# A nanobody against the enamine deaminase RidA

The target is RidA from Pseudonocardiaceae: MGNITRINPPELHKTPGYHHITVAETGRTAYLAGQCPLDKEGNVVEGGLHAQIEAVAANALTALAAVGAKPSDVVRTHIYVVSTDGVSLGDAWAKLNESVIAEAFTTASTLLGVAQLGFSGQLIEVDLTAALP

The starting binder is a 122-residue nanobody (VHH): QVQLVETGGGLVQAGGSLRLSCAASGNISDMDFLGWYRQAPGKQRELVAAIFGTDFIGYADSVQGRFTISRDNAKNAVYLQMNSLTPEDTAVYFCNAIRFASGRGRRSRSYWGQGTQVTVSS

Predicted structure:
Amino acid sequence: MGNITRINPPELHKTPGYHHITVAETGRTAYLAGQCPLDKEGNVVEGGLHAQIEAVAANALTALAAVGAKPSDVVRTHIYVVSTDGVSLGDAWAKLNESVIAEAFTTASTLLGVAQLGFSGQLIEVDLTAALP
Amino acid sequence: QVQLVETGGGLVQAGGSLRLSCAASGNISDMDFLGWYRQAPGKQRELVAAIFGTDFIGYADSVQGRFTISRDNAKNAVYLQMNSLTPEDTAVYFCNAIRFASGRGRRSRSYWGQGTQVTVSS
């Protein structure tokens, strides 16, 4: 089992849930493709950002399970939200932190607003890196 | 377990003001997120104002400059001051508080109130 250590140096700002630094022991690493809010037929789910976040979270959980990982094994996240304002980024962060993969967001994380994502109507994409046991 | 109860909604004329209160049954000082959402008939619930951690505040563009979110940790309350109201602000307003996971046995916990109706007449 890999040992994962999460560190917030006191000289850096207090974070809203993530850690500034995540250290993983040497071992196998899973790099997930960016998880999109698609159903099994490849359609972007309806219902706006919150429904898409639920779909991304479910898809990410499925992908992690396929390699025997749990959200707590995630050591890096990148979160892309179609938005030009900070309230949409904050909404996405809040909803991800109450999702089925909420524990993934205790690690080193990057949250970005982007002009567009790859699928028509797509509002969010989450890519995860996990340290495998 | 935290329960949230919103009060302060009602009917108001356009241009008027209302102050919403969200009373928490427990400590809110360690919440990572405090937010006000609204949902108009036939529309998606949308975040209008939020506090992250202690001091990071954000507003939807549609309410910027008119709405102010605040908190009182001693009273376990979150507030939304709404000024210069328009009929487009008519909605049920919901308070949300989230304590994020810590990765060390503290699970994420999200709490929602049942909402308070705000109706802005022309």
């Amino acid at each position: 089992m890999g040992n994962i250590t999460r560190i917030n140096p006191p000289e850096l700002h207090k974070t809203p849930g993530y850690h500034h630094i995540t250290v993983a022991e040497t071992g196998r690493t899973a790099y997930l493709a960016g998880q999109c809010p698609l159903d099994k037929e490849g359609n972007v789910v309806e219902g706006g950002l919150h429904a898409q976040i639920e779909a991304v979270a479910a898809n990410a959980l499925t992908a992690l399970a396929a390699v025997g990982a749990k959200p707590s094994d995630v050591v890096r996240t990148h979160i892309y939200v179609v938005s030009t304002d900070g309230v949409s980024l904050g909404d996405a962060w809040a909803k991800l932190n109450e999702s089925v993969i909420a524990e993934a967001f205790t690690t080193a994380s990057t949250l970005l607003g982007v002009a567009q994502l790859g699928f028509s109507g797509q509002l969010i994409e989450v890519d995860l890196t996990a340290a495998l046991p | 377990q935290v329960q949230l109860v919103e009060t302060g909604g009602g009917l108001v004329q356009a241009g008027g003001s209302l102050r919403l209160s969200c009373a928490a049954s427990g400590n809110i000082s360690d919440m990572d997120f405090l937010g006000w959402y609204r949902q108009a008939p036939g529309k998606q619930r949308e975040l209008v104002a939020a506090i992250f951690g202690t001091d990071f505040i954000g507003y939807a563009d549609s309410v910027q400059g008119r709405f102010t979110i605040s908190r009182d940790n001693a009273k376990n309350a979150v507030y939304l001051q709404m000024n210069s109201l328009t009929p487009e602000d008519t909605a049920v307003y919901f308070c949300n508080a989230i304590r994020f996971a810590s990765g060390r046995g503290r699970r994420s916990r999200s709490y929602w109130g049942q909402g308070t109706q705000v109706t802005v007449s022309s």

The site is a largely helical surface of RidA, bordered by loops. The nanobody's framework covers one part, with Y37 against target H50 and D91, and L47 against target V87 and D91. From CDR1, F33 meets target A94, while F52 of CDR2 rests on target G90 and W93. CDR3 extends over target P16, W93, N97, E98 and E103.

Residues are numbered sequentially along each chain, not by an antibody convention. All structures and binding outcomes here are computational predictions, and none has been measured.

## 1. A101M/G103D

In the calculations, A101M/G103D appears to compromise binding severely relative to the starting design. Both positions lie in CDR3, where A101 rests against target E103 and G103 grazes target T106. The variant has no reliable placement on RidA, so its contacts are unknown. Methionine may be too long, or aspartate may be unwelcome near an acidic surface, but the effects cannot be separated. The starting design remains the running best.

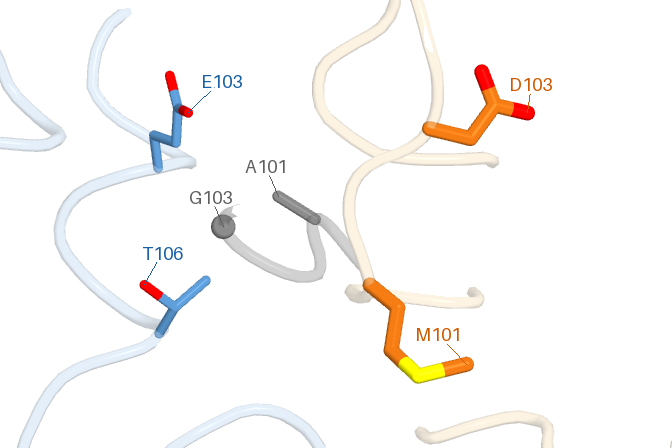
A101M/G103D beside target E103 and T106, with old side chains gray, new ones orange and target residues blue. Here and below, any dashes link polar atoms that lie close in one sampled model; the text counts only contacts that most of the models share.

## 2. G103A

With G103A, predicted binding improves. The glycine only brushes target T106, whereas alanine lies lightly against target R6 and H19 as well. These contacts are faint, so the gain may also reflect a stiffer CDR3, since alanine allows fewer backbone conformations than glycine. G103A is carried forward.

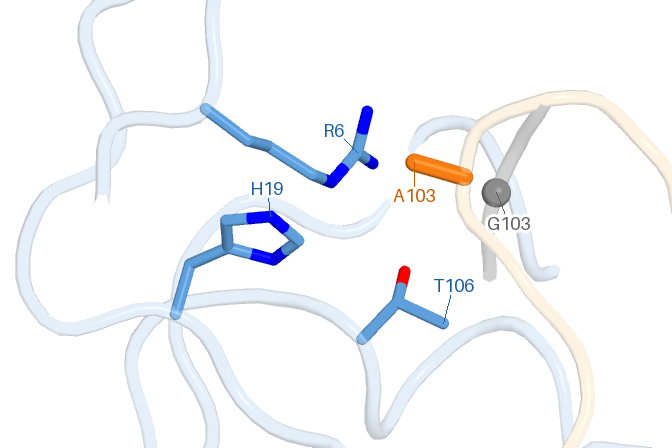
G103A with target R6, H19 and T106.

## 3. T54N

Our calculations indicate that T54N is roughly neutral toward complex formation. Neither threonine nor asparagine keeps up a contact with RidA from this CDR2 position, and exchanging small polar groups that face solvent usually matters little. The replacement is not retained.

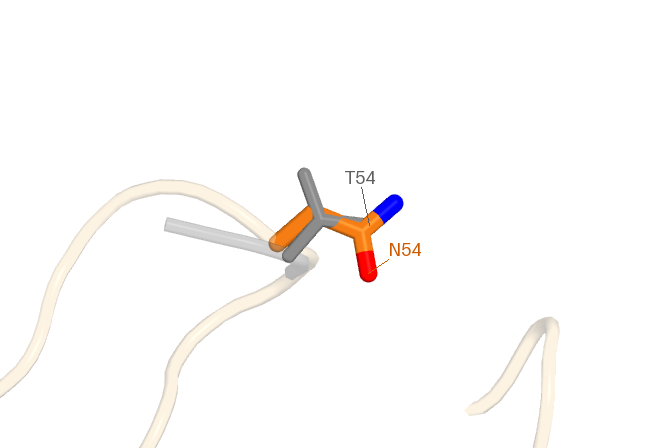
T54N, with no target residue near enough to be drawn.

## 4. F100I/S102G

As modelled, F100I/S102G appears to impair binding greatly. In CDR3, F100 lies against target P16, G17, W93 and N97, bridging a loop and a helix, while S102 only skims target T106. The variant cannot be positioned with confidence. Loss of the well-seated ring is the more obvious suspect, although glycine could also loosen the loop. Both replacements are dropped.

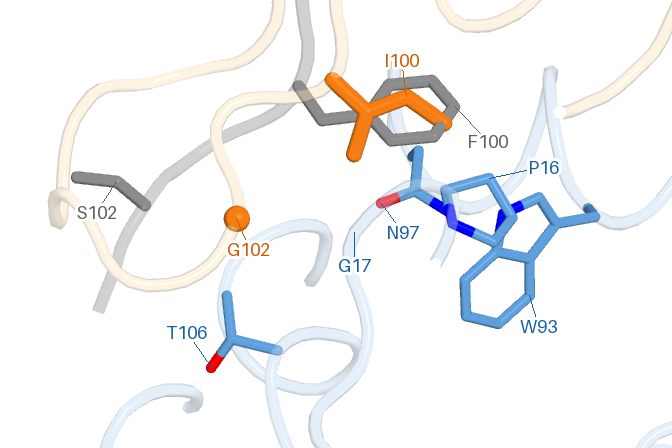
F100I/S102G with target P16, G17, W93, N97 and T106.

## 5. F100W

With F100W, predicted binding weakens sharply. The fit of phenylalanine among target P16, G17, W93 and N97 gives way to an uncertain binding mode. This design isolates position 100 and suggests that aromatic character is not enough: the larger indole probably does not suit the space between loop and helix. F100 stays.

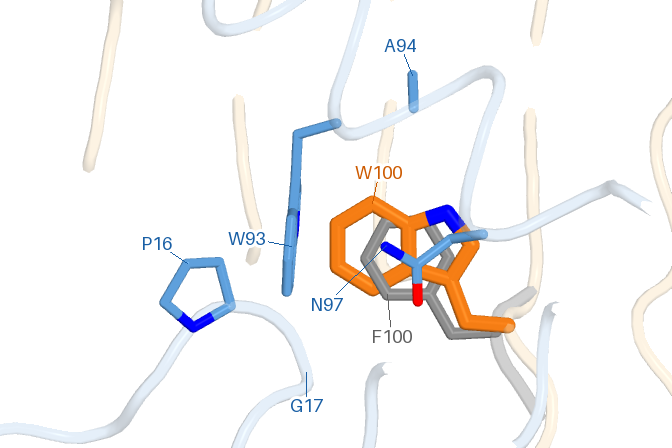
F100W with target P16, G17, W93, A94 and N97.

## 6. S102A/S110I

The calculations indicate that S102A/S110I strongly disfavors complex formation. Binder S102 has only its marginal contact with target T106, but S110, later in CDR3, sits against target E98 and hydrogen-bonds to it. No dependable complex emerges for the variant. Isoleucine has no side-chain donor to offer a carboxylate, which is a plausible cause, though S102A may contribute. The running best is unchanged.

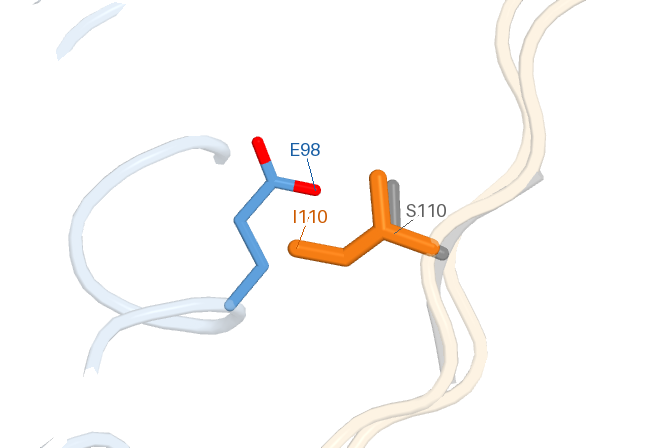
S110I near target E98, with the variant laid onto the earlier design's pose.

## 7. N96Q/S110R

By prediction, N96Q/S110R appears to compromise binding badly. The original CDR3 residues both form hydrogen bonds, N96 to target K95 and S110 to target E98, and the variant's placement is too uncertain to show what succeeds them. Glutamine keeps the amide, and arginine could in principle pair with glutamate. Both are longer, however, and a close polar contact may leave no room for extra reach. Neither is kept.

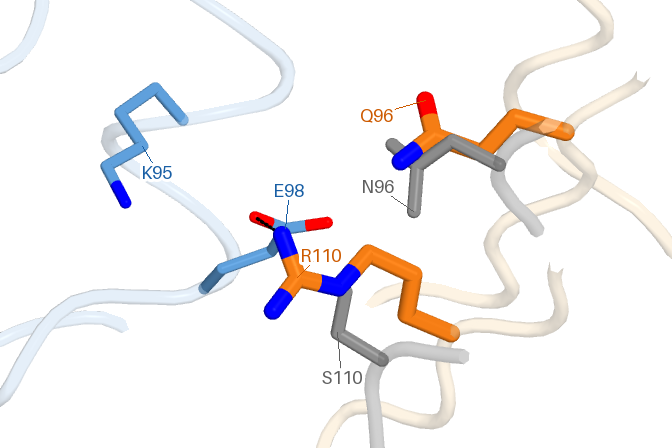
N96Q/S110R with target K95 and E98.

## 8. F100L/A101T

With F100L/A101T, computed binding falls steeply. In the running best, F100 occupies its niche by target P16 and W93, and A101 lies against target A102 and E103. The variant finds no convincing orientation. Leucine lacks the flat face of a ring, and branched threonine may crowd the helix, so either could be responsible. Both are discarded.

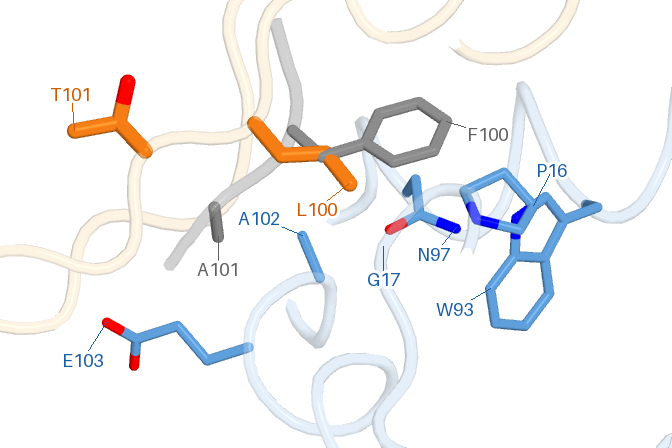
F100L/A101T laid onto the earlier design's pose, with target P16, G17, W93, N97, A102 and E103.

## 9. S108N

Our calculations indicate that S108N heavily disfavors association with RidA. This CDR3 serine hydrogen-bonds to the backbone of target N97. Asparagine loses that bond and settles against target E98 and A102 instead. A backbone partner has little freedom to adjust, so the short hydroxyl probably meets a geometry that the longer amide cannot. S108 is retained.

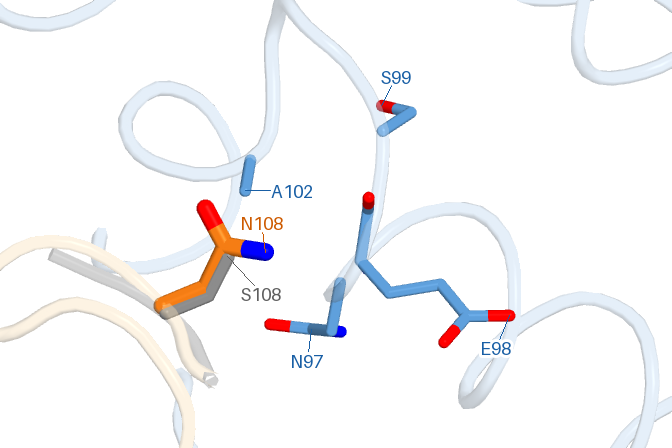
S108N with target N97, E98, S99 and A102.

## 10. G53S

In the model, G53S appears to boost binding. The CDR2 glycine has no lasting contact with RidA, and serine itself only brushes target K14 and P16. The clearer changes occur elsewhere. Binder T54 now rests on target T15 and P16, and framework D61 gains a hydrogen bond to the backbone of target G86, while binder F100 loses contact with target G17.

Serine may therefore act by favoring a CDR2 conformation that brings its neighbor onto the target loop. G53S joins G103A in the running best.

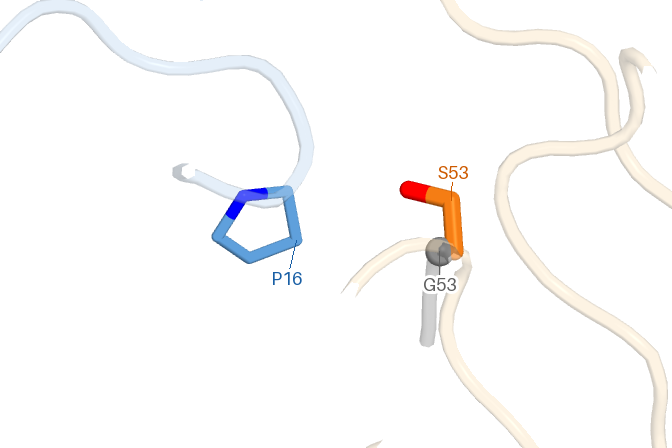
G53S beside target P16.

## 11. T54N/G58V

With T54N/G58V, predicted binding improves. Both positions are in CDR2. Asparagine keeps the contacts of threonine with target K14, T15 and P16 and adds a hydrogen bond to the K14 backbone. Valine supplies a nonpolar surface against target V87, which glycine scarcely reaches. Elsewhere, binder A60 closes on target V87 and binder A103 on target R6, while the bond from binder D61 to target G86 disappears.

T54N alone is neutral in design 3, where position 54 does not engage the target. It may be useful now that G53S is present, or G58V may supply the gain, and this design cannot distinguish the two. Both are carried forward.

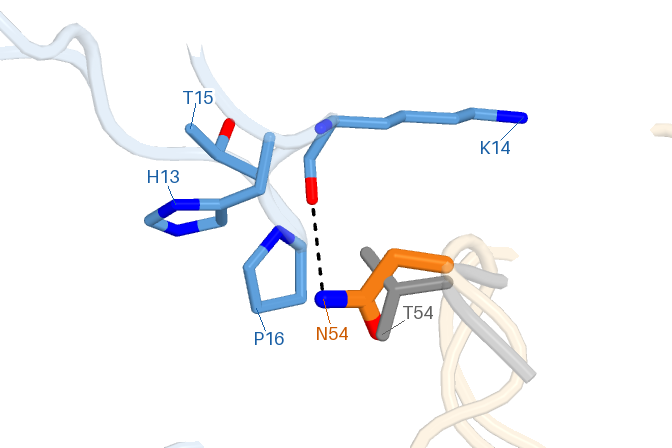
T54N with target H13, K14, T15 and P16.

## 12. F52E

The calculations indicate that F52E greatly disfavors complex formation. The CDR2 phenylalanine covers target P16, G90 and W93, whereas glutamate hardly reaches P16 and G90 and leaves W93 altogether. Binder N54 also loses contact with target T15, and binder F100 with target A94. A carboxylate is costly to desolvate and finds little compensation on this nonpolar patch, and the ring probably helps to seat its neighbors too. F52 stays.

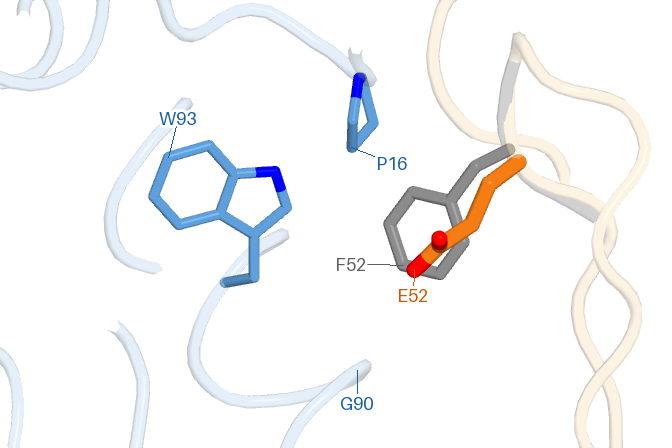
F52E with target P16, G90 and W93.

## 13. S102T

As computed, S102T appears to be neutral. Serine and threonine both make glancing contact with target E103 and T106, so the added methyl group seems to find neither a pocket nor an obstacle beside CDR3. The running best keeps serine.

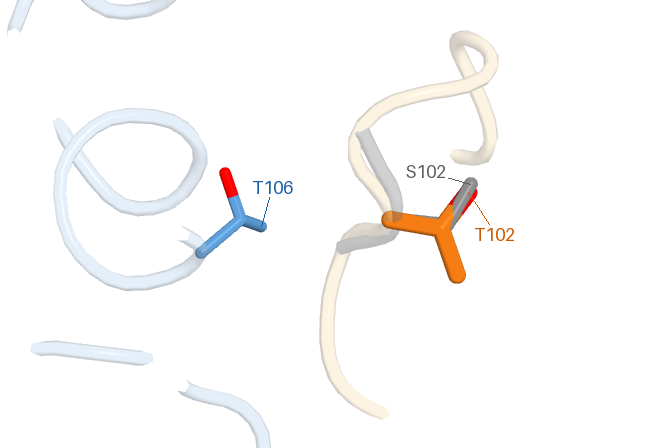
S102T beside target T106.

## 14. A103D

With A103D, predicted binding holds about steady. At this CDR3 position, alanine lies against target R6, while aspartate lies against target H19, apparently an even trade. Tolerance of aspartate here casts suspicion on A101M in design 1, although the surrounding sequence differs. Alanine is retained.

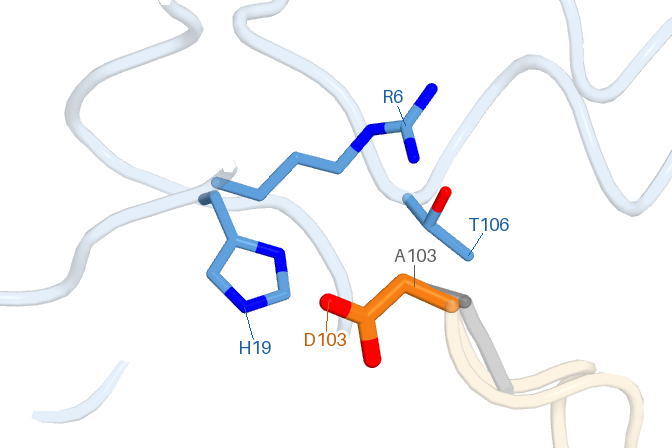
A103D with target R6, H19 and T106.

## 15. A103S

Our calculations indicate that A103S makes little difference to complex formation. The firmer contact of alanine with target R6 gives way to light touches on target R6, H19 and T106. Alanine, aspartate and serine thus perform similarly, which fits the idea that the gain in design 2 comes from replacing a flexible glycine more than from any particular contact. A103S is not adopted.

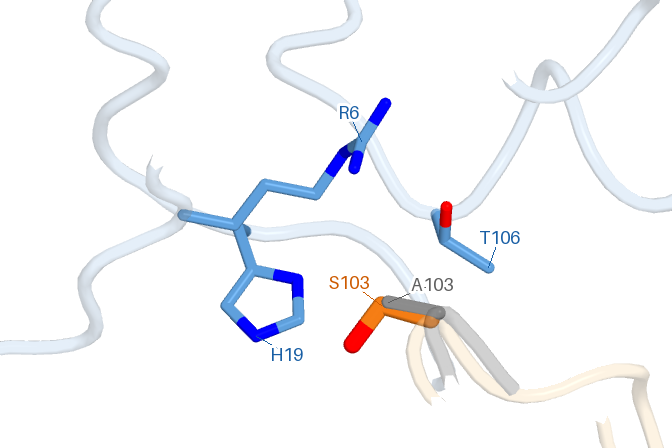
A103S with target R6, H19 and T106.

## The resulting nanobody

The best design overall is design 11, which carries G53S/T54N/G58V/G103A: QVQLVETGGGLVQAGGSLRLSCAASGNISDMDFLGWYRQAPGKQRELVAAIFSNDFIVYADSVQGRFTISRDNAKNAVYLQMNSLTPEDTAVYFCNAIRFASARGRRSRSYWGQGTQVTVSS

It is predicted to bind far better than the starting nanobody, and its interface is modelled with confidence.

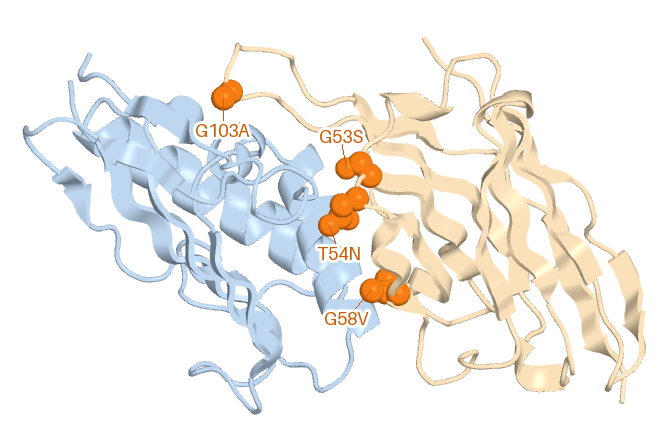
The whole final complex, with RidA pale blue, the nanobody pale orange and the side chains that differ from the start as orange spheres.

## What RidA asks of a binder

The predictions favor phenylalanine at binder positions 52 and 100, where both rings meet target P16 and W93. Around them, binder F33 and I98 cover target A94, and framework Y37 hydrogen-bonds to target D91 and K95, although no replacement tests these three residues.

Short polar side chains are favored along the target helix, with binder N96 bonding to target K95 and binder S110 to target E98. Serine is also preferred to asparagine at binder 108, though its earlier backbone bond is not among the final model's contacts.

In CDR2, the favored combination has S53 and N54 engaging the target loop at K14, while V58 joins framework L47 and A60 around target V87. The edge of CDR3 is more permissive: binder 102 accepts serine or threonine, and binder 103 accepts alanine, serine or aspartate, with alanine preferred to glycine.

The predictions argue against glutamate at binder 52, tryptophan at 100 and asparagine at 108. Aliphatic residues at 100 and larger side chains at 96, 101 and 110 also look unfavorable, though that evidence comes only from paired replacements.